Designing a minibinder for the Cardinium ribonuclease P protein component

The target is the ribonuclease P protein component from Cardinium: MGKNNLPKCHRLTNRKHIKMLFQEGRRLRLHLCSVFYLQKKQEQFRCNQVLFAVSKRHLRSAVQRNKVKRLLREAYRINKYLLDDVLAPTGFAFLIGYVYTGKEEEIHYPILNKAVIRSLQHLSALLSQALY

The starting minibinder is: ETEEELYRRLMKKGTKKYEENAEKNPALEAGYAILKIALALLLIDGDEDAGGFDVDFDEEDEDYDYDYEEAYELADKLFEEIAEEIREELKKQ

Computed backbone of the complex, before any changes:
């Protein structure tokens, strides 16, 4: 219950921060998903902030797009401890964007869950490097 | 000009054109994510299907009543105009 919550402060909605993410950030391309990320100091950002997006052109069904967004959000929610647990000692946080780039017939939770886990492990490794 | 420098320059150019319109239409504020994602995929992957993204700002949060579908459609329309200019620039490279 507690550390698997996705409270409102973890949602990336600020226009200036979204601009920074895509203007200055990096991209990690995974199977069916692209992950954009930008590392920031905690005096500016108290927690990691995440957004989720899905292509209307590849998934024209609103039901299926909502399904993909729910699956990505759930995968993030249950796995974010992989990043959150190393956050405090580093003085950093991330702006993160997950973009589903697959088609309707390719929607598969285990693949999305694996992609989220790999992205969080990648970001955690970057935090470890910043300590040195 | 390196590929990274070209990416940042064209991303900045597309963003500036979007911002000029967003100052006059607050509904476009929600569409920044759509624009940035579409530009990134166009510039990095050459994805001609870039655009038309559905972004999950507050799908399960009831305290925000902004109509994201209207904002997304406006942002997509503007993106197509911006993307054509970006595609022409990419052909010169």
């Amino acid at each position: 219950m507690g550390k698997n919550n996705l409270p409102k402060c973890h949602r990336l909605t600020n226009r200036k921060h979204i601009k920074m993410l895509f203007q200055e950030g990096r991209r990690l391309r995974l199977h069916l998903c692209s992950v954009f990320y930008l590392q920031k100091k905690q005096e500016q950002f108290r927690c990691n902030q995440v957004l989720f997006a899905v292509s209307k052109r590849h998934l024209r069904s609103a039901v299926q797009r909502n399904k993909v967004k729910r699956l990505l959000r759930e995968a993030y929610r249950i796995n974010k401890y992989l990043l959150d647990d190393v956050l405090a000692p580093t003085g950093f946080a991330f702006l993160i964007g997950y973009v589903y780039t697959g088609k309707e017939e390719e929607i598969h939770y285990p693949i999305l869950n694996k992609a989220v886990i790999r992205s969080l492990q990648h970001l955690s490794a970057l935090l470890s490097q910043a300590l040195y | 000009e390196t590929e990274e420098e070209l990416y940042r320059r064209l991303m900045k150019k597309g963003t500036k054109k979007y911002e000029e319109n967003a100052e006059k239409n607050p509904a476009l504020e929600a569409g920044y994510a759509i624009l940035k994602i579409a530009l990134a995929l166009l510039l990095i992957d050459g994805d001609e299907d870039a655009g038309g993204f559905d972004v999950d700002f507050d799908e399960e949060d009831e305290d925000y009543d902004y109509d994201y579908e209207e904002a997304y459609e406006l942002a997509d329309k503007l993106f197509e105009e911006i993307a054509e200019e970006i595609r022409e620039e990419l052909k010169k490279q």

Every structure and outcome here is a computer prediction, and none has been measured in a laboratory.

What happens when the binder takes E to P at position 4, in its first helix, and F to L at position 53, in its strand? Predicted binding is about unchanged, so the starting design remains the incumbent. Neither design has a reliable placement on the target, which leaves no contacts to compare.

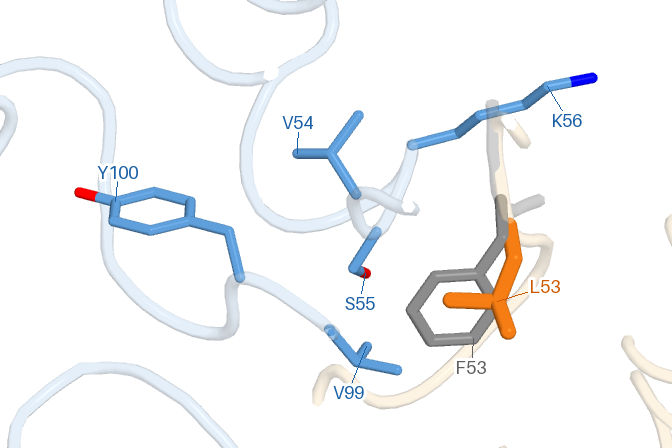
F to L at position 53 is shown near target V54, S55 and V99, with the old side chain gray, the new one orange and target residues blue. These views use one predicted model apiece and draw its polar contacts as dashes; the text follows the consensus of the predictions, so the two can differ.

How does the binder fare with E to R at position 59 and E to S at position 60? The variant is computed to be roughly level with the incumbent and is set aside. Two negative charges leave a loop, but neither replacement keeps in steady touch with the target.

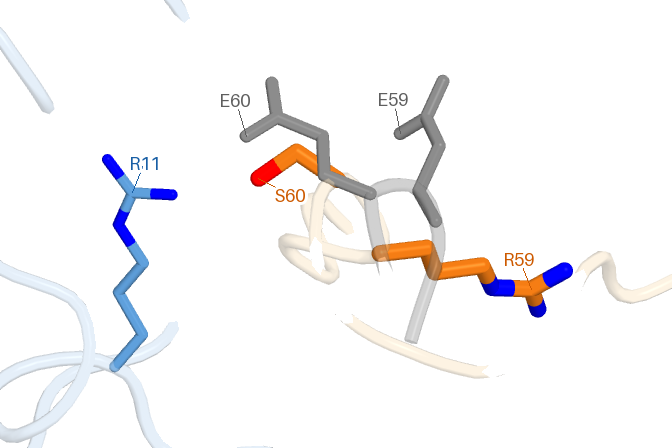
E to R at position 59 and E to S at position 60 are shown with target R11.

What does D to F at position 76, in the third helix, do? It is expected to hurt, and D76 stays. With no trustworthy pose before or after, contacts cannot explain this, though giving up an acid may be costly against so basic a target.

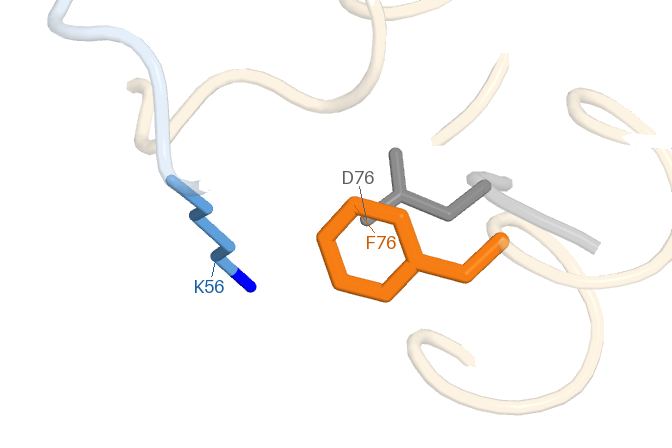
D to F at position 76 is shown with target K56.

What comes of Y to W at position 32 together with E to Q at position 59? The pair is computed to be neutral and is dropped. With a larger ring in the second helix and an amide for an acid in the loop, the binder's position on the target is still uncertain.

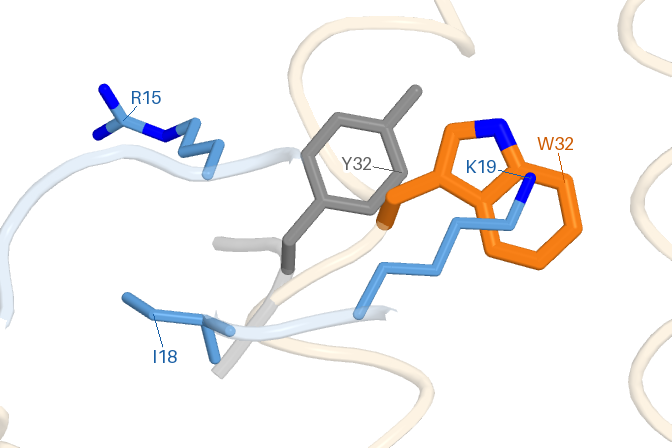
Y to W at position 32 is shown with target R15, I18 and K19.

What is the effect of K to A at position 36, in the second helix? This variant is a better predicted binder and becomes the incumbent. The model now places the binder with confidence, with A36 resting against target F22. Lysine probably suited this spot poorly, bringing a positive charge to a hydrophobic patch bordered by the target's own K19.

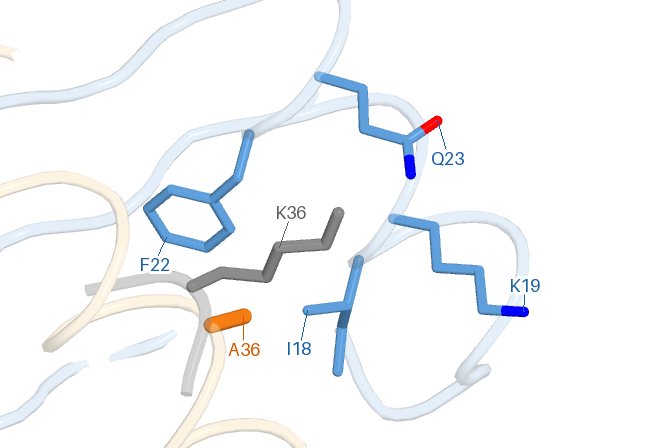
K to A at position 36 is shown with target I18, K19, F22 and Q23.

How does A to M at position 33, a turn earlier in that helix, compare? The prediction hardly moves, so A33 is retained. Both side chains lie against target I18, and binder I44 picks up a contact with target F36. Alanine seems to provide enough nonpolar surface here already.

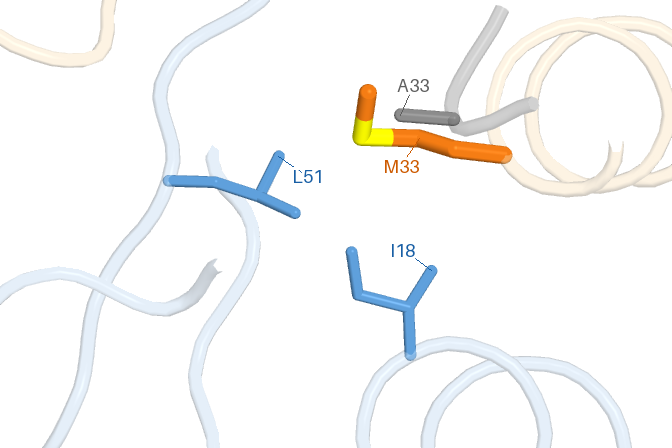
A to M at position 33 is shown with target I18 and L51.

What follows from V to F at position 55, in the strand? Predicted binding stays much the same, and the incumbent stands. Valine only grazes target L51, F52, A53 and K69, whereas phenylalanine settles against L51 and A53. Elsewhere, binder E19 and I44 gain contacts, and the salt bridge to target R27 passes from binder D45 to E4. The closer packing brings no net advantage.

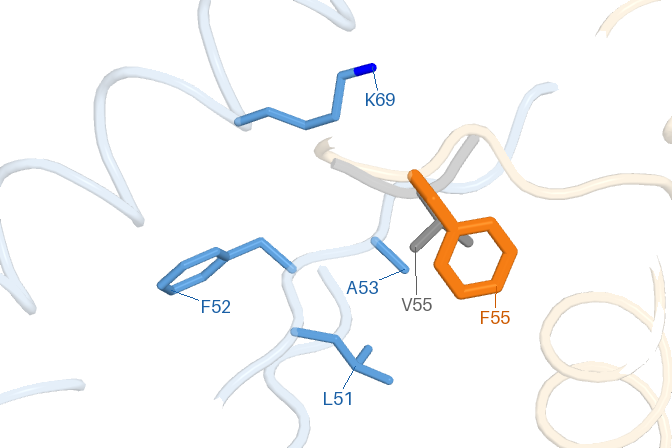
V to F at position 55 is shown with target L51, F52, A53 and K69.

What about M to G at position 11, in the first helix? The mutation is computed to be strongly unfavorable and is rejected. Methionine leans on target Q23, and with glycine the binder no longer has a dependable pose. Glycine both removes that packing surface and tends to destabilize helices, and either effect could be responsible.

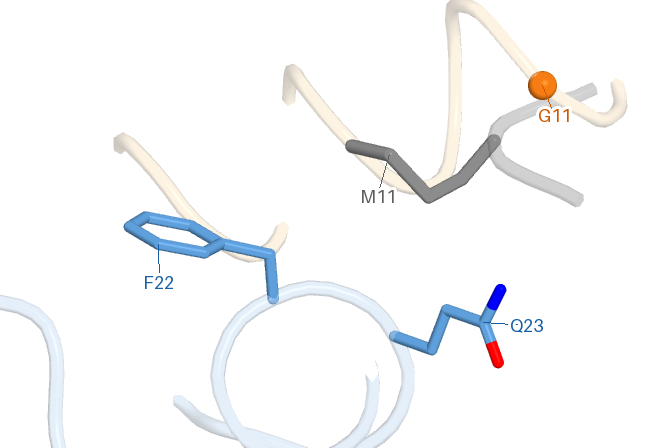
M to G at position 11 is shown with target F22 and Q23.

What does A to Y at position 36 bring? It is expected neither to help nor to hurt, so alanine stays. Tyrosine keeps the contact with target F22 and also reaches I18 and K19, while binder D45 gains a hydrogen bond to target S34. Since a large ring fits, the earlier lysine's drawback was more likely its charge than its size.

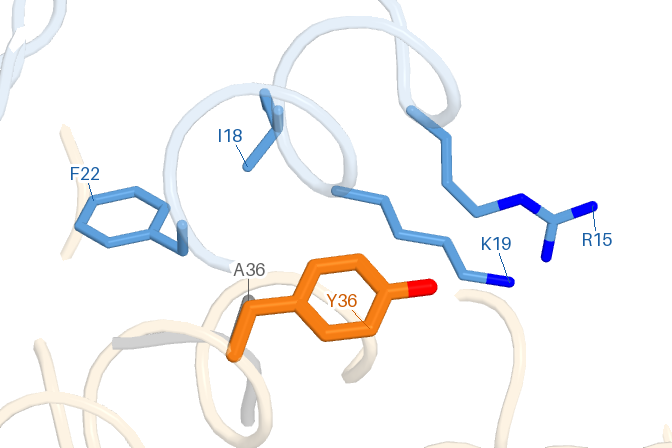
A to Y at position 36 is shown with target R15, I18, K19 and F22.

How does D to N at position 49, in the loop before the strand, turn out? It is computed to be favorable, and this variant takes over as the incumbent. Aspartate merely brushes target R57, while asparagine sits against target T101. A neutral amide may be easier to tuck beside threonine than a charge with no firm partner, even on a basic target.

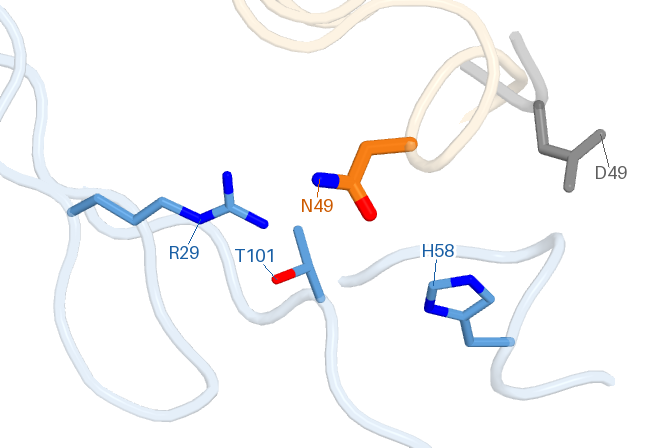
D to N at position 49 is shown with target R29, H58 and T101.

What results from Y to H at position 7 plus E to F at position 29? The variant is a much poorer predicted binder and is discarded. In the first helix, Y7 hydrogen bonds to the backbone of target F22, whereas the shorter histidine holds no lasting contact. In the second, E29 forms a salt bridge with target R15. Phenylalanine still lies against R15 and adds a hydrogen bond through its backbone, but cannot pair with the charge. Either loss, or both, could account for the decline.

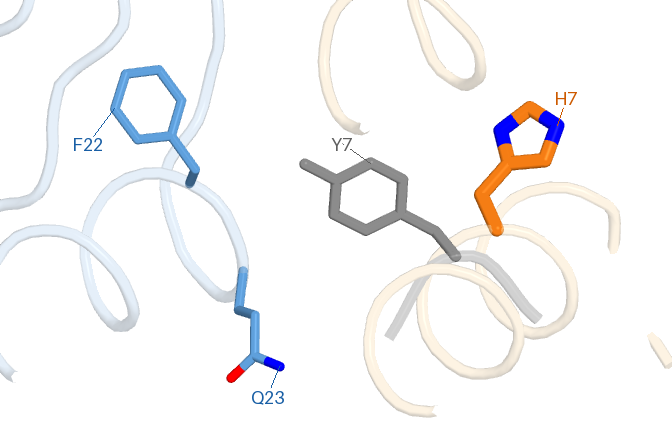
Y to H at position 7 is shown with target F22 and Q23.

Where do R to W at position 8 and V to P at position 55 lead? Together they are expected to hurt badly, and neither is kept. R8 hydrogen bonds to the backbone of target Q23 and lies against E24, V55 touches the target only lightly, and the variant has no reliable pose. Tryptophan lacks arginine's flexible, charged reach, and proline disrupts strands, so the blame cannot be assigned to one mutation.

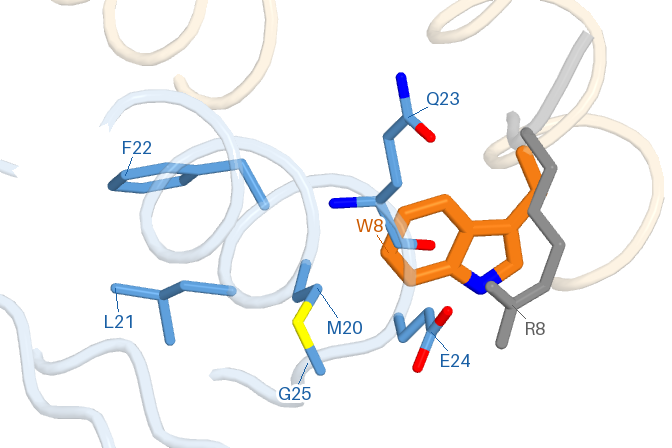
R to W at position 8 is shown with target M20 through G25.

What happens with I to V at position 34 and I to L at position 44, both in the second helix? The result is a far better predicted binder, and both mutations enter the incumbent. Position 34 has no persistent target contact either way, and L44 meets target R27 and F36 just as isoleucine does. Elsewhere, the backbones of binder R8 and K12 gain hydrogen bonds to target Q23, binder T15 loses one to it, and binder E19 forms a salt bridge with target R15. The helices may be seated slightly differently, but the local contacts do not explain the gain, and neither mutation is tested alone.

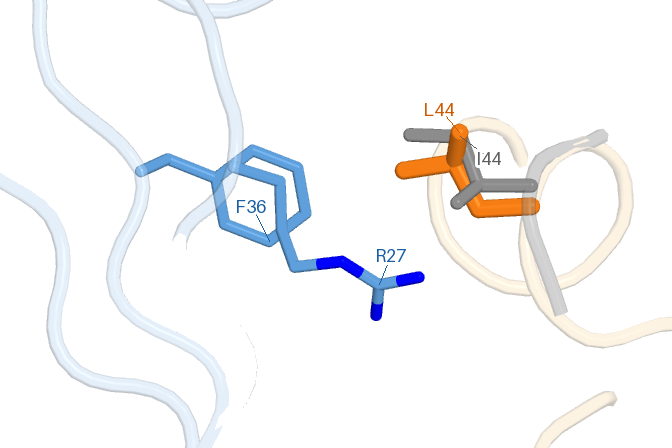
I to L at position 44 is shown with target R27 and F36.

How much does E to H at position 48, a loop residue, matter? The computed effect is negligible, and E48 remains. Histidine gives up the salt bridge to target R29 but preserves the backbone hydrogen bond to target H58, while binder F57 slips off target T13. This salt bridge appears dispensable.

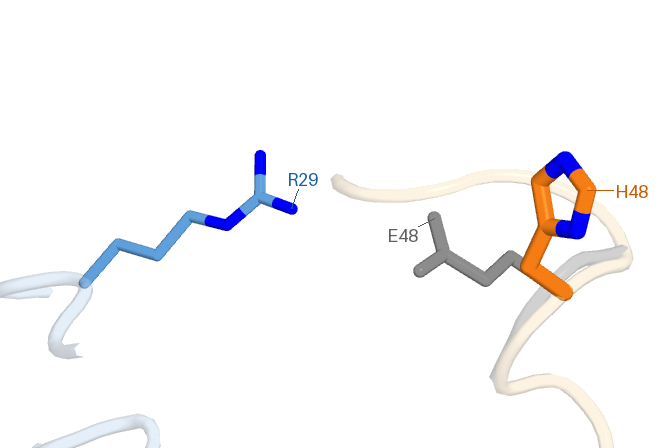
E to H at position 48 is shown with target R29.

What is the outcome of D to L at position 54, in the strand, with Y to F at position 64, in a loop? The combination is computed to be highly unfavorable, so the incumbent holds. D54 pairs its backbone with target V54 and forms salt bridges with target R65 and K69. Leucine loses these and pairs with the backbone of target K56 instead, while F64 touches target R15 where tyrosine has no steady partner. The whole pose shifts: the first helix gains contacts with target G25 and R27, but binder R8 and K12 lose their backbone bonds to Q23, and E19 its bridge to R15. Losing D54 is a plausible cause, though the variant does not isolate it.

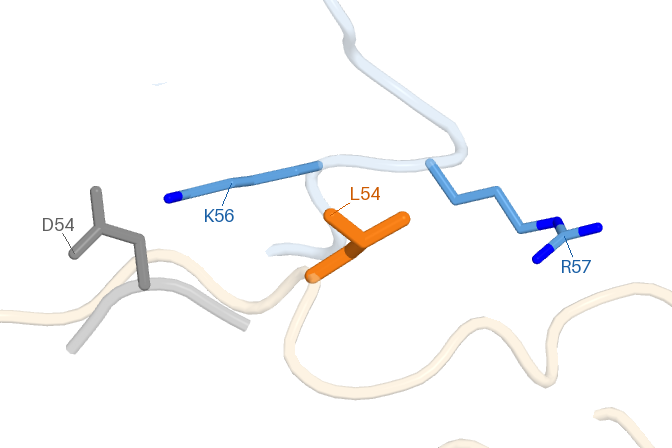
D to L at position 54 is shown with target K56 and R57.

What does D to R at position 56, just past the strand, change? Predicted binding is about even, and D56 is kept. Aspartate pairs its backbone with target F52 and forms a salt bridge with target R73, whereas arginine makes only a backbone hydrogen bond to target K69. Other contacts reshuffle, with binder R8 and K12 losing backbone bonds to target Q23 and binder T15 gaining a bond to it. The contacts leave it unclear why this charge reversal costs so little.

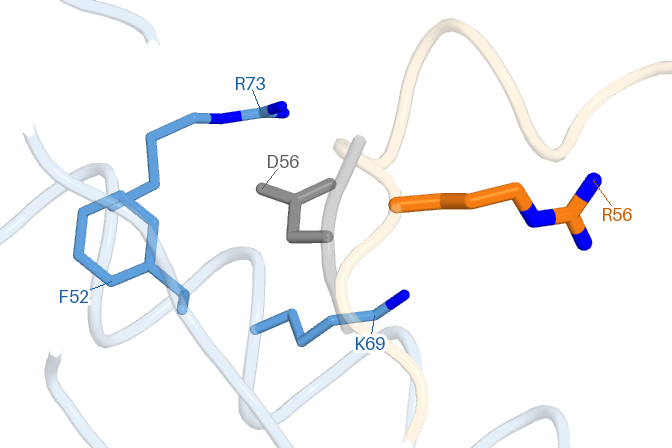
D to R at position 56 is shown with target F52, K69 and R73.

The best design overall, a far better predicted binder than the start, carries K to A at position 36, D to N at position 49, I to V at position 34 and I to L at position 44: ETEEELYRRLMKKGTKKYEENAEKNPALEAGYAVLAIALALLLLDGDENAGGFDVDFDEEDEDYDYDYEEAYELADKLFEEIAEEIREELKKQ

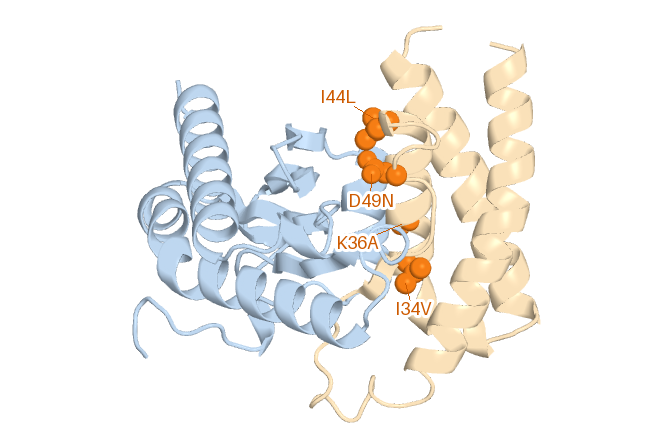
The final complex is shown with the target pale blue, the binder pale orange and the mutated side chains as orange spheres.

Against this target, the predictions favor a nonpolar helical face, with binder Y32, A33, A36, I37, A40, L41 and L44 covering target I18, F22, F36 and V99. Position 36 suits an uncharged side chain, small or large, and extra bulk at 33 or 55 adds little. The favored design pairs V34 with L44, and its first helix holds target F22 and Q23 through Y7, R8, M11 and K12.

The modelled interface also pairs the backbone of binder G52, D54 and D56 with target K56, V54 and F52. Acids meet the target's basic residues, notably binder E29 at R15 and D54 at R65 and K69. Yet the acids at 48 and 56 appear replaceable, and position 49 prefers neutral asparagine. The predictions argue against lysine at 36, glycine at 11 and, with less structural support, phenylalanine at 76. They also suggest caution in replacing Y7, R8, E29 or D54, or putting proline in the strand, although each of those changes is seen only alongside another mutation.